Substitutions in a nanobody directed at an IS200/IS605 family transposase

The surface covered by the binder combines helices, strands and loops, and displays aromatic, aliphatic and charged side chains. It belongs to an IS200/IS605 family transposase from Ktedonobacter, and the sequence used may represent a single domain. The binder is a 120-residue nanobody (VHH). All structures and effects described here are computed, and no outcome comes from an assay.

Target sequence: MDYQSKSHAKFLILSHLIFVCKYRKKLLIHYGNETKGIFEGIAANSDFSFETLEVDQDHIHCLVQSEPRISPLAIVRKLKQESTVQLWKKHEKDLKRYFW

Starting nanobody: QVKLQQSGGGLVQPGGSLRLSCAASESVLGIGLVGWYRQAPGNQRELVATIMYGFPPEYADSVKGRFTISRDNAKNTVYLQMNNLEPGDTAVYYCNLIDLLATDGEDEYWGQGTQVTVSS

Computed backbone of the complex, before any changes:
């Protein structure tokens, strides 16, 4: 998202999102930094951006900046879906051992 | 919090068909990893079929060509169509949803189980 509006004030909101892997903490220990990078890539091609994005062992903590019209739920769905697909494509065998 | 409600199942003769349903209380089946498992008495639970956005369905060798997993995102429901059933398919069937990056603190959900009995 480009904040540089020409002639009108632009309202941006901050949404505090926490992603967790409660029963399989090892997922974020092993793939936390990769998942952070994936989130950054998703935001770069989306209608939101990260004010902060940090990985803490079993959590991903982020403040997401967007226009008020952008649903936080839609942002969550996009982050989950695209990151799951990307992680699975790269790490299918390992992830299957964690879950299936 | 997601809840998985199963339906379908019952008693059927060999060669018959059944369709199992797994309805999610929230719109999460399109972004999660969904699987069907089965467990016969005295056996370990085994994976039967999986479905995930962006990937083709996968099946256990024992059910390939006979079972089909599908999803209807508008109804938040995943199905397992079971054709040409055999006595060895007799088990309690469970649906499972894995949410890799949960925002509500849970990353795995199970349905309550549905008995399938294939017997003459």
């Amino acid at each position: 998202m480009d904040y540089q509006s020409k002639s009108h004030a632009k309202f941006l909101i901050l949404s505090h999102l926490i992603f967790v892997c409660k029963y399989r903490k090892k997922l974020l220990i092993h793939y936390g930094n990769e998942t952070k990078g994936i989130f950054e890539g998703i935001a770069a091609n989306s209608d939101f951006s990260f004010e902060t994005l940090e990985v803490d062992q079993d959590h991903i903590h982020c403040l997401v900046q967007s226009e008020p019209r952008i649903s936080p739920l839609a942002i969550v769905r996009k982050l989950k879906q695209e990151s799951t697909v990307q992680l699975w494509k790269k790490h299918e065998k390992d992830l299957k051992r964690y879950f299936w | 919090q997601v809840k998985l409600q199963q339906s379908g199942g019952g008693l059927v003769q060999p060669g018959g068909s059944l369709r199992l349903s797994c309805a999610a209380s929230e719109s999460v089946l399109g972004i999660g990893l969904v699987g069907w498992y089965r467990q016969a008495p005295g056996n370990q639970r085994e994976l039967v079929a999986t479905i995930m956005y962006g990937f083709p369905p996968e099946y256990a060798d024992s059910v390939k060509g006979r079972f089909t997993i599908s999803r209807d995102n508008a109804k938040n429901t995943v199905y397992l169509q079971m054709n040409n059933l055999e006595p060895g398919d007799t088990a309690v069937y469970y649906c499972n949803l894995i949410d890799l990056l949960a925002t509500d603190g849970e990353d795995e959900y199970w349905g309550q189980g549905t008995q399938v009995t294939v017997s003459s």

Residues are numbered sequentially along each chain, without an antibody numbering scheme. Every substitution is in the binder, and each variant is compared with the template, meaning the best design so far. Initially, CDR1 lies against target Lys80, Gln81, Trp88 and Trp100, CDR2 follows the helical surface around Trp88, and CDR3 reaches the segment from Phe19 to Arg24.

The first variant carries p.Ile31Pro in CDR1, and the predicted verdict is a severely impaired binder. Ile31 packs against target Lys80 and Gln81, whereas the proline variant cannot be placed reliably on the target. Proline shortens the nonpolar side chain and restricts the backbone, and either change could unsettle this part of the loop.

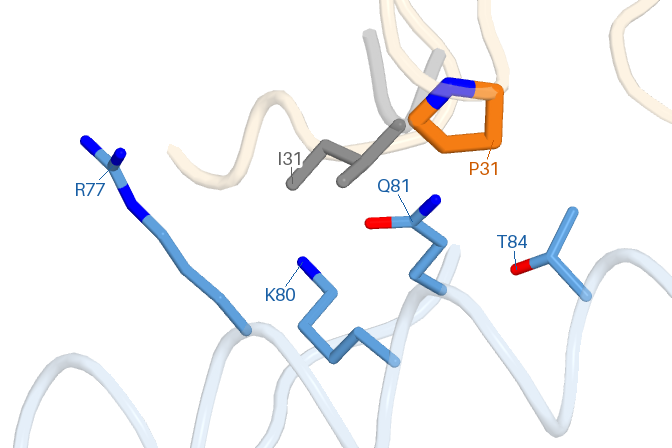
The p.Ile31Pro site beside target Arg77, Lys80, Gln81 and Thr84, with the old side chain in gray, the new one in orange and target residues in blue. Here and below, any dashes link polar atoms that lie close in one sampled model; the text goes by what most predictions agree on, which may be fewer bonds.

Against the template, the CDR3 variant p.Gly105Ser roughly ties on predicted affinity. Glycine and serine both only graze target Lys22. Elsewhere, binder Leu33 gains contact with target Phe99, while binder Ile31 loses contact with target Gln81. Position 105 appears to sit at the margin of the interface, where a small side chain matters little.

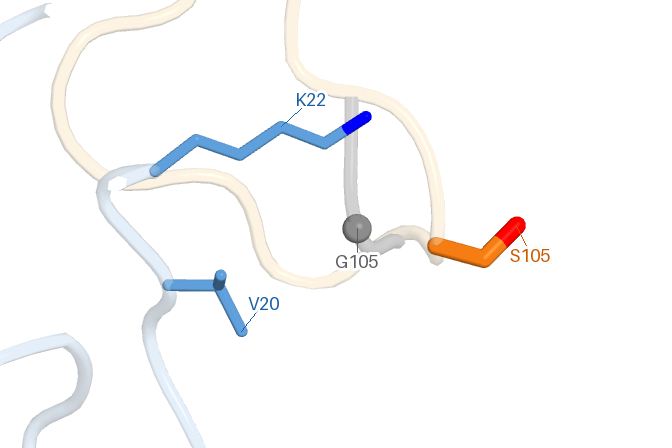
The p.Gly105Ser site with target Val20 and Lys22.

Following p.Thr50Gln in CDR2, modelled binding is essentially unaltered. The longer glutamine rests on target Trp100, as threonine does. Binder Glu58 also reaches that tryptophan, while binder Leu33 shifts from it to target Phe99 and binder Ile31 releases target Gln81. The contacts seem to be redistributed without net benefit.

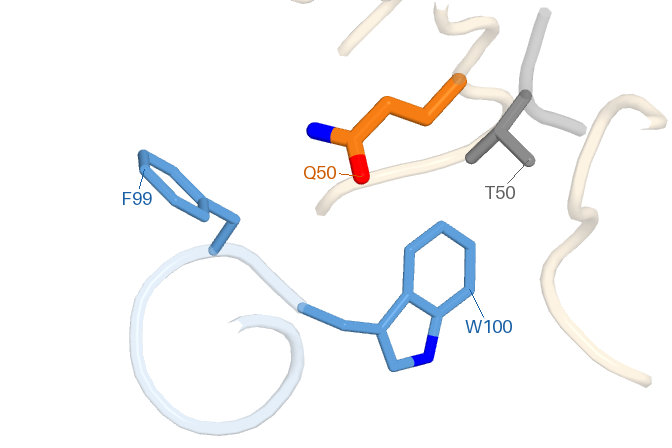
The p.Thr50Gln site with target Phe99 and Trp100.

In our computational screen, p.Val34Met is predicted to leave binding about the same. Neither side chain at this CDR1 position makes a persistent contact with the target, which is consistent with the lack of effect.

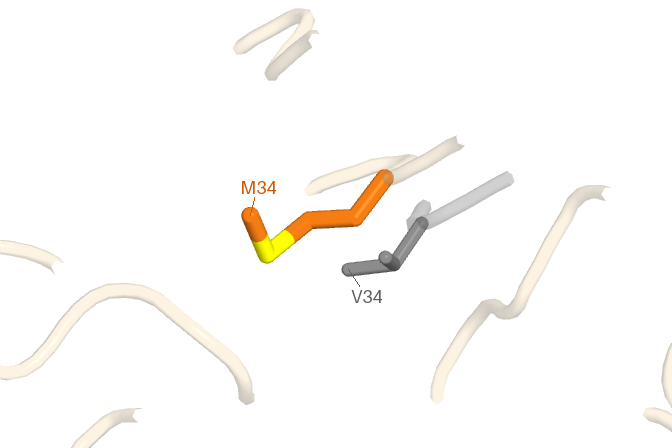
The p.Val34Met site, with no target residue near enough to be drawn.

The p.Gly105Asp variant, set against the template, is expected to be a roughly equivalent binder. A marginal contact with target Lys22 becomes a hydrogen bond involving the backbone, but the new carboxylate forms no salt bridge. As with serine, the result suggests a tolerant position, perhaps because water competes well for polar groups at the interface edge.

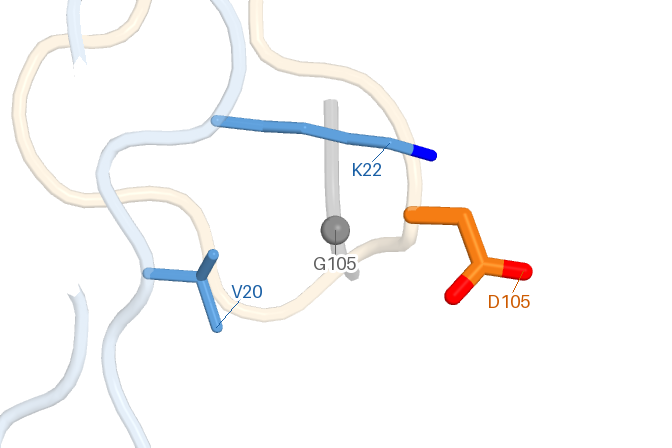
The p.Gly105Asp site with target Val20 and Lys22.

For p.Ile98Val in CDR3, the computed verdict is a comparable binder. Valine keeps the packing that isoleucine makes against target Phe99, so the extra carbon of isoleucine appears dispensable.

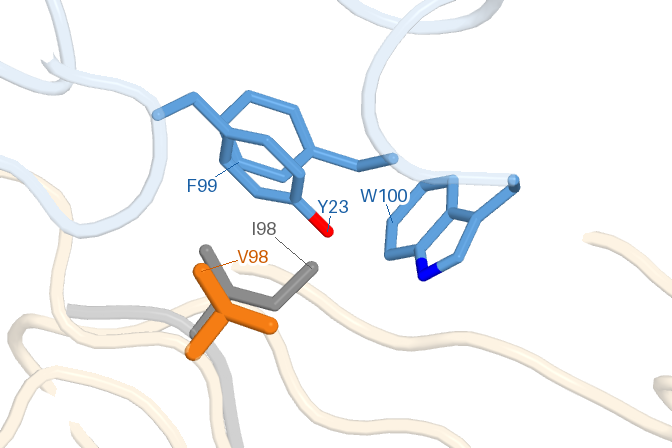
The p.Ile98Val site with target Tyr23, Phe99 and Trp100.

The CDR3 variant p.Leu100Ile is about level with the template in predicted affinity. Leucine contacts target Leu27, Thr84 and Phe99. Isoleucine retains the latter two and exchanges Leu27 for Trp88, while binder Leu33 also meets target Phe99. One nonpolar contact seems to stand in for another, and the template remains the starting design.

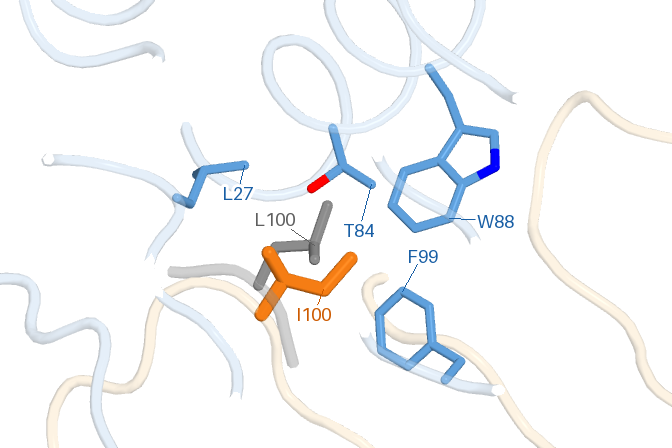
The p.Leu100Ile site with target Leu27, Thr84, Trp88 and Phe99.

With p.Gly30Asp in CDR1, predicted binding is enhanced. Gly30 offers only a backbone hydrogen bond to target Gln81. Aspartate preserves that bond and adds a salt bridge to target Arg77. The gain probably comes from pairing a carboxylate with this basic helix residue without giving up an existing interaction. Asp30 is carried forward in the template.

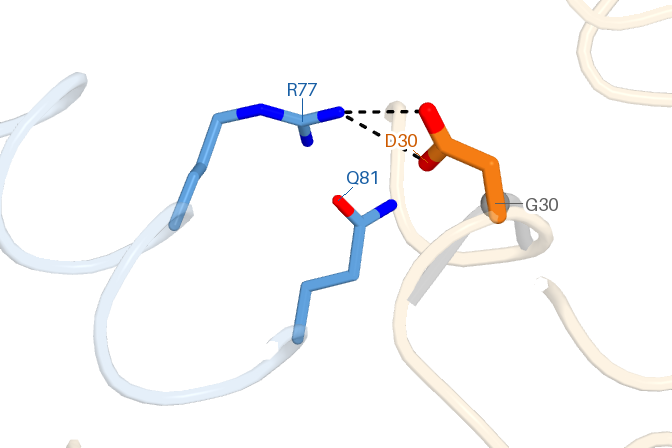
The p.Gly30Asp site with target Arg77 and Gln81.

The CDR2 substitution p.Tyr53Asp is predicted to weaken binding. In the template, the tyrosine lies against target Gln81 and Val85, both of which the shorter aspartate hardly reaches. The likely cost is the loss of a broad packing surface, and here the carboxylate finds no basic partner in return. Tyr53 is retained.

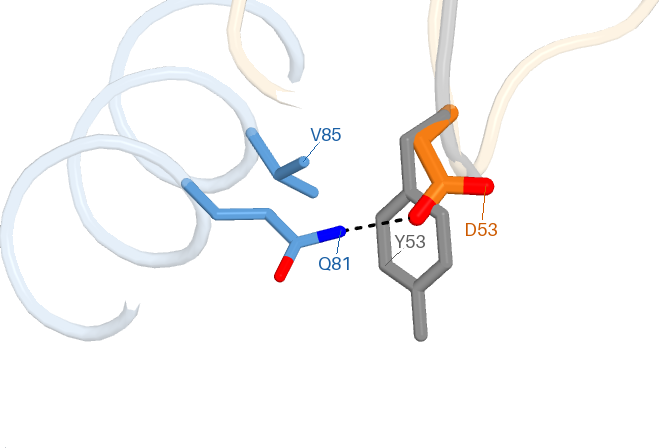
The p.Tyr53Asp site with target Gln81 and Val85.

Compared with the template, the CDR1 variant p.Leu33Gln is a weaker binder in the model. Leucine packs against target Trp88 and Trp100, whereas glutamine keeps only a faint contact with Trp88. Binder Thr50 also loses its contact with target Trp100. A polar amide appears to be a poor replacement for a hydrocarbon side chain beside these two indole rings, and Leu33 stays.

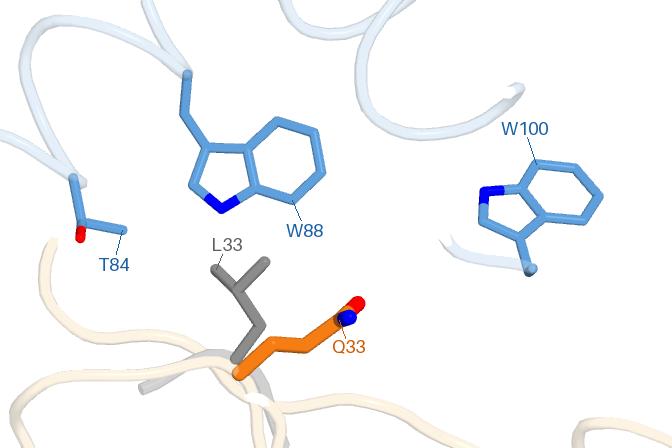
The p.Leu33Gln site with target Thr84, Trp88 and Trp100.

The next variant carries p.Leu101Phe in CDR3, and the predicted verdict is an improved binder. In the template, leucine touches target Phe19 and Phe39. Phenylalanine keeps Phe19, gives up Phe39 and reaches Cys21, Leu27, Thr35, Ile60 and Leu87, suggesting that the larger nonpolar ring fills a mostly hydrophobic pocket more completely. Binder Thr103 also gains packing and a hydrogen bond with target Lys80, and binder Leu33 meets target Phe99. Phe101 joins Asp30 in the template.

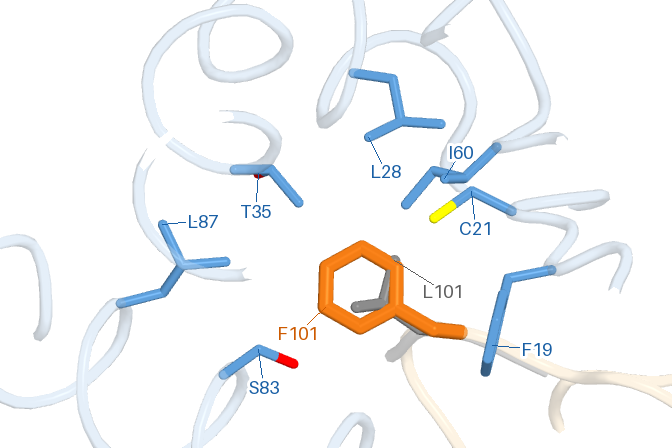
The p.Leu101Phe site with target Phe19, Cys21, Leu28, Thr35, Ile60, Ser83 and Leu87.

Against this template, p.Phe101Asp loses heavily on predicted affinity. The pocket contacts of phenylalanine give way to a complex with no dependable binding orientation. Aspartate is too small to fill the cavity, and burying its charge among nonpolar side chains would be costly, which plausibly accounts for the size of the loss.

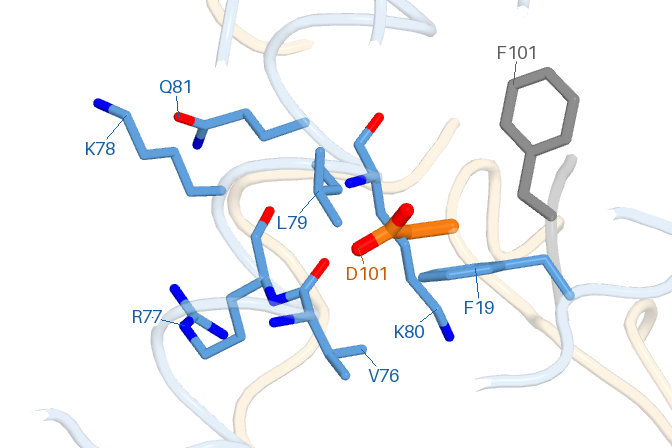
The p.Phe101Asp variant laid onto the template's pose, with target Phe19 and the segment from Val76 to Gln81.

Following p.Glu58Tyr in CDR2, modelled binding is reduced. Glutamate forms a salt bridge with target Lys96, although it also lies near the like-charged Glu92. Tyrosine removes both interactions and merely brushes target Trp100. The contact of binder Leu33 with target Phe99 and the hydrogen bond from binder Thr103 to target Lys80 also disappear. The salt bridge seems to be worth more than relief of the repulsion, and Glu58 is kept.

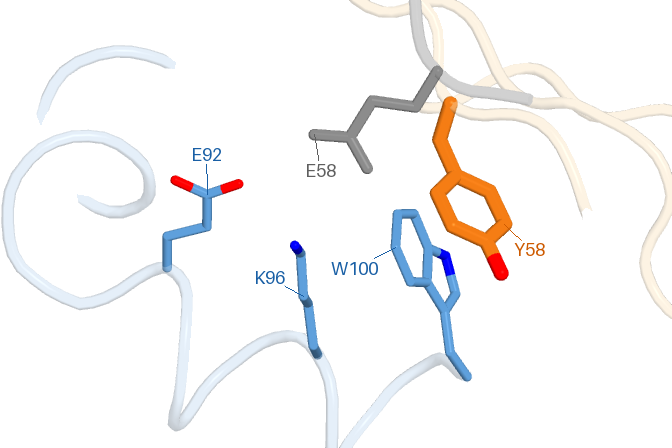
The p.Glu58Tyr site with target Glu92, Lys96 and Trp100.

The p.Leu100Phe substitution is predicted to leave binding largely unchanged. The ring keeps leucine's contacts with target Leu27, Thr84 and Phe99 and adds Trp88. Binder Phe101 gains target Ser83, but binder Ile31 loses its packing on target Arg77 and Gln81, so gains and losses may cancel. Together with the isoleucine variant, this suggests that position 100 accepts several nonpolar shapes. Leucine remains in the template.

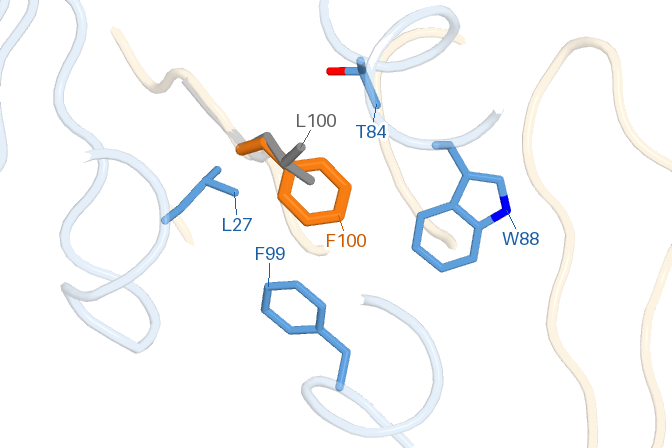
The p.Leu100Phe site with target Leu27, Thr84, Trp88 and Phe99.

The p.Ile31Gln variant, set against the template, is expected to bind more weakly. Isoleucine now packs on target Arg77, Lys80 and Gln81. Glutamine keeps the Arg77 contact and hydrogen-bonds to Lys80, but binder Asp99 and Thr103 both lose their packing on that lysine, and Thr103 also loses its hydrogen bond. Given the proline result as well, isoleucine probably suits this site by covering the hydrocarbon stems of these long target side chains, and it is retained.

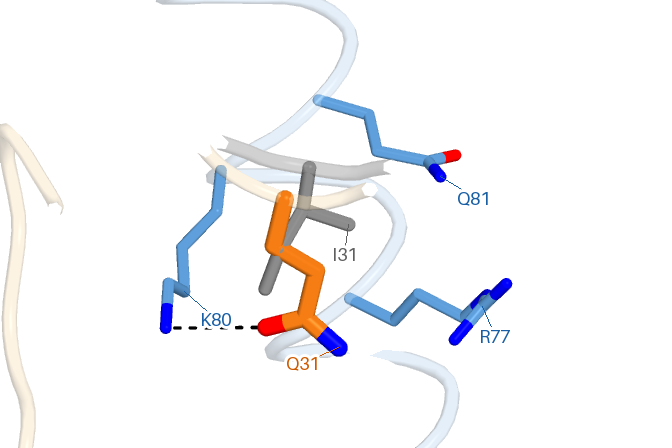
The p.Ile31Gln site with target Arg77, Lys80 and Gln81.

For p.Met52Tyr in CDR2, the computed verdict is an impaired binder. Methionine contacts target Thr84 and Trp88, and tyrosine keeps only Trp88. Binder Tyr37 gains packing and a hydrogen bond with target Trp100, and binder Phe101 reaches target Leu28. However, the packing of binder Ile31 and the hydrogen bond of binder Thr103 with target Lys80 are lost. The rigid ring may shift the binder where flexible methionine adapts to the helix, and Met52 stays.

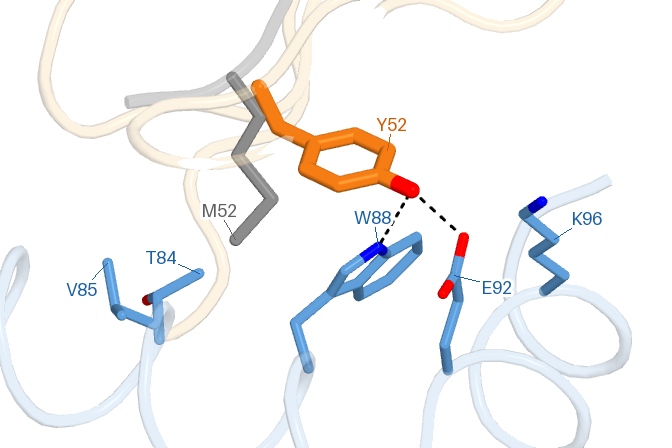
The p.Met52Tyr site with target Thr84, Val85, Trp88, Glu92 and Lys96.

Relative to the template, p.Phe101Tyr loses on predicted affinity. Tyrosine still touches target Phe19, Cys21 and Ile60, but exchanges Leu27, Thr35 and Leu87 for Phe39 and Lys80. It hydrogen-bonds to target Ser83 and makes a backbone hydrogen bond with Lys80. Meanwhile, binder Thr103 releases target Lys80 and binder Ile31 releases target Arg77. The hydroxyl appears to reposition the ring at a cost that the new bonds do not repay. Phe101 is retained.

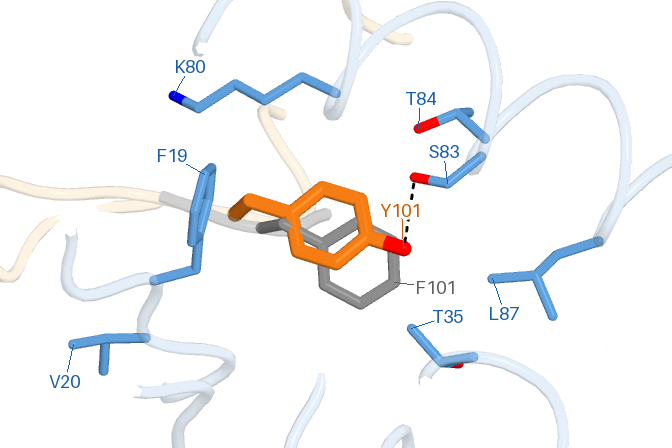
The p.Phe101Tyr site with target Phe19, Val20, Thr35, Lys80, Ser83, Thr84 and Leu87.

Following p.Ala102Pro in CDR3, predicted binding is enhanced. Proline preserves alanine's backbone-to-backbone hydrogen bond with target Val20 and adds packing on Val20 and Cys21. Binder Phe101 gains contact with target Ser83 and a backbone hydrogen bond to Lys80, and binder Asp107 forms a salt bridge with target Arg24. Binder Ile31 and Leu33 lose target Gln81 and Phe99, respectively. Besides adding surface, the ring may hold the loop in a shape that suits the target strand. Pro102 enters the template.

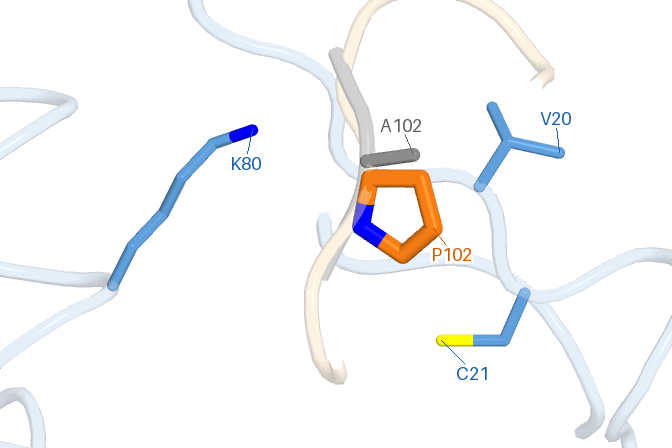
The p.Ala102Pro site with target Val20, Cys21 and Lys80.

In our computational screen, p.Asp99Ser in CDR3 is predicted to weaken binding sharply. Aspartate packs against target Lys80 and forms a salt bridge with it, whereas serine makes no lasting target contact. Binder Ile31, Met52 and Phe101 also lose target Arg77, Thr84 and Ser83, respectively. New contacts from binder Ile31 to target Gln81 and from binder Tyr53 to target Val85 do not compensate. The charge pair probably anchors CDR3 on the helix, and Asp99 is kept.

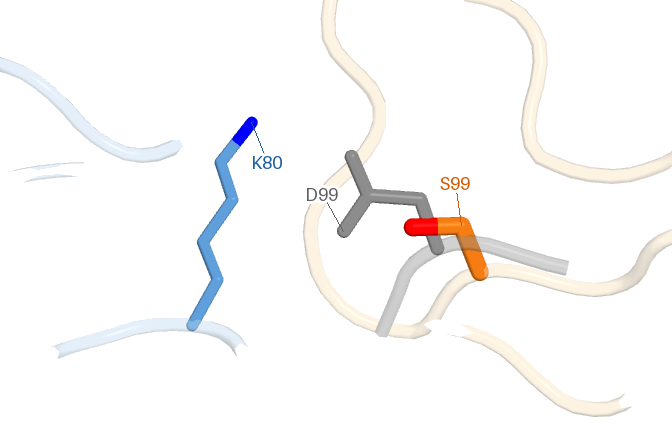
The p.Asp99Ser site with target Lys80.

The best design overall is p.Gly30Asp + p.Leu101Phe + p.Ala102Pro. It is predicted to bind far better than the starting nanobody, and its interface is modelled with confidence.

Final nanobody: QVKLQQSGGGLVQPGGSLRLSCAASESVLDIGLVGWYRQAPGNQRELVATIMYGFPPEYADSVKGRFTISRDNAKNTVYLQMNNLEPGDTAVYYCNLIDLFPTDGEDEYWGQGTQVTVSS

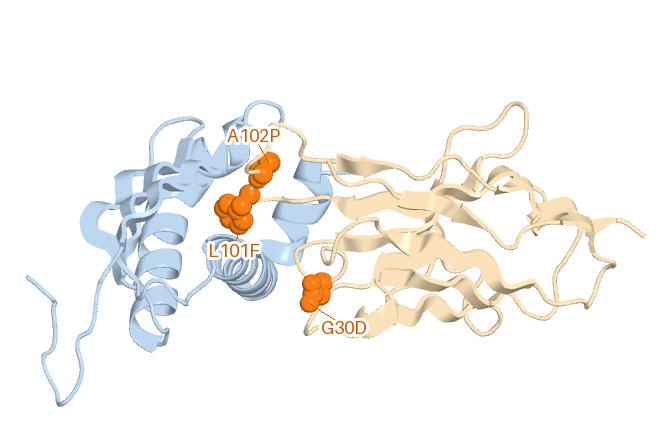
The whole final complex, with the target in pale blue, the binder in pale orange and the side chains that differ from the start as orange spheres.

For this target, the predictions favor a nonpolar core flanked by acidic side chains. Binder position 101 is best served by phenylalanine, in the pocket lined by target Phe19, Leu27, Thr35, Ile60 and Leu87, with proline at position 102 against target Val20 and Cys21. Binder Asp99, Asp30 and Glu58 pair with target Lys80, Arg77 and Lys96, respectively, and replacing Asp99 is especially costly in the model. Along the helical face, the preferred binder residues are Ile31 on target Arg77 and Lys80, Leu33 against Trp88 and Trp100, flexible Met52 against Thr84 and Trp88, and aromatic Tyr53 on Gln81. Binder positions 34, 50, 98, 100 and 105 tolerate the substitutions tested without an evident gain. The predictions argue against a charge or hydroxyl at position 101, proline or glutamine at 31, glutamine at 33, tyrosine at 52, aspartate at 53, and removal of the carboxylates that meet the target's lysines.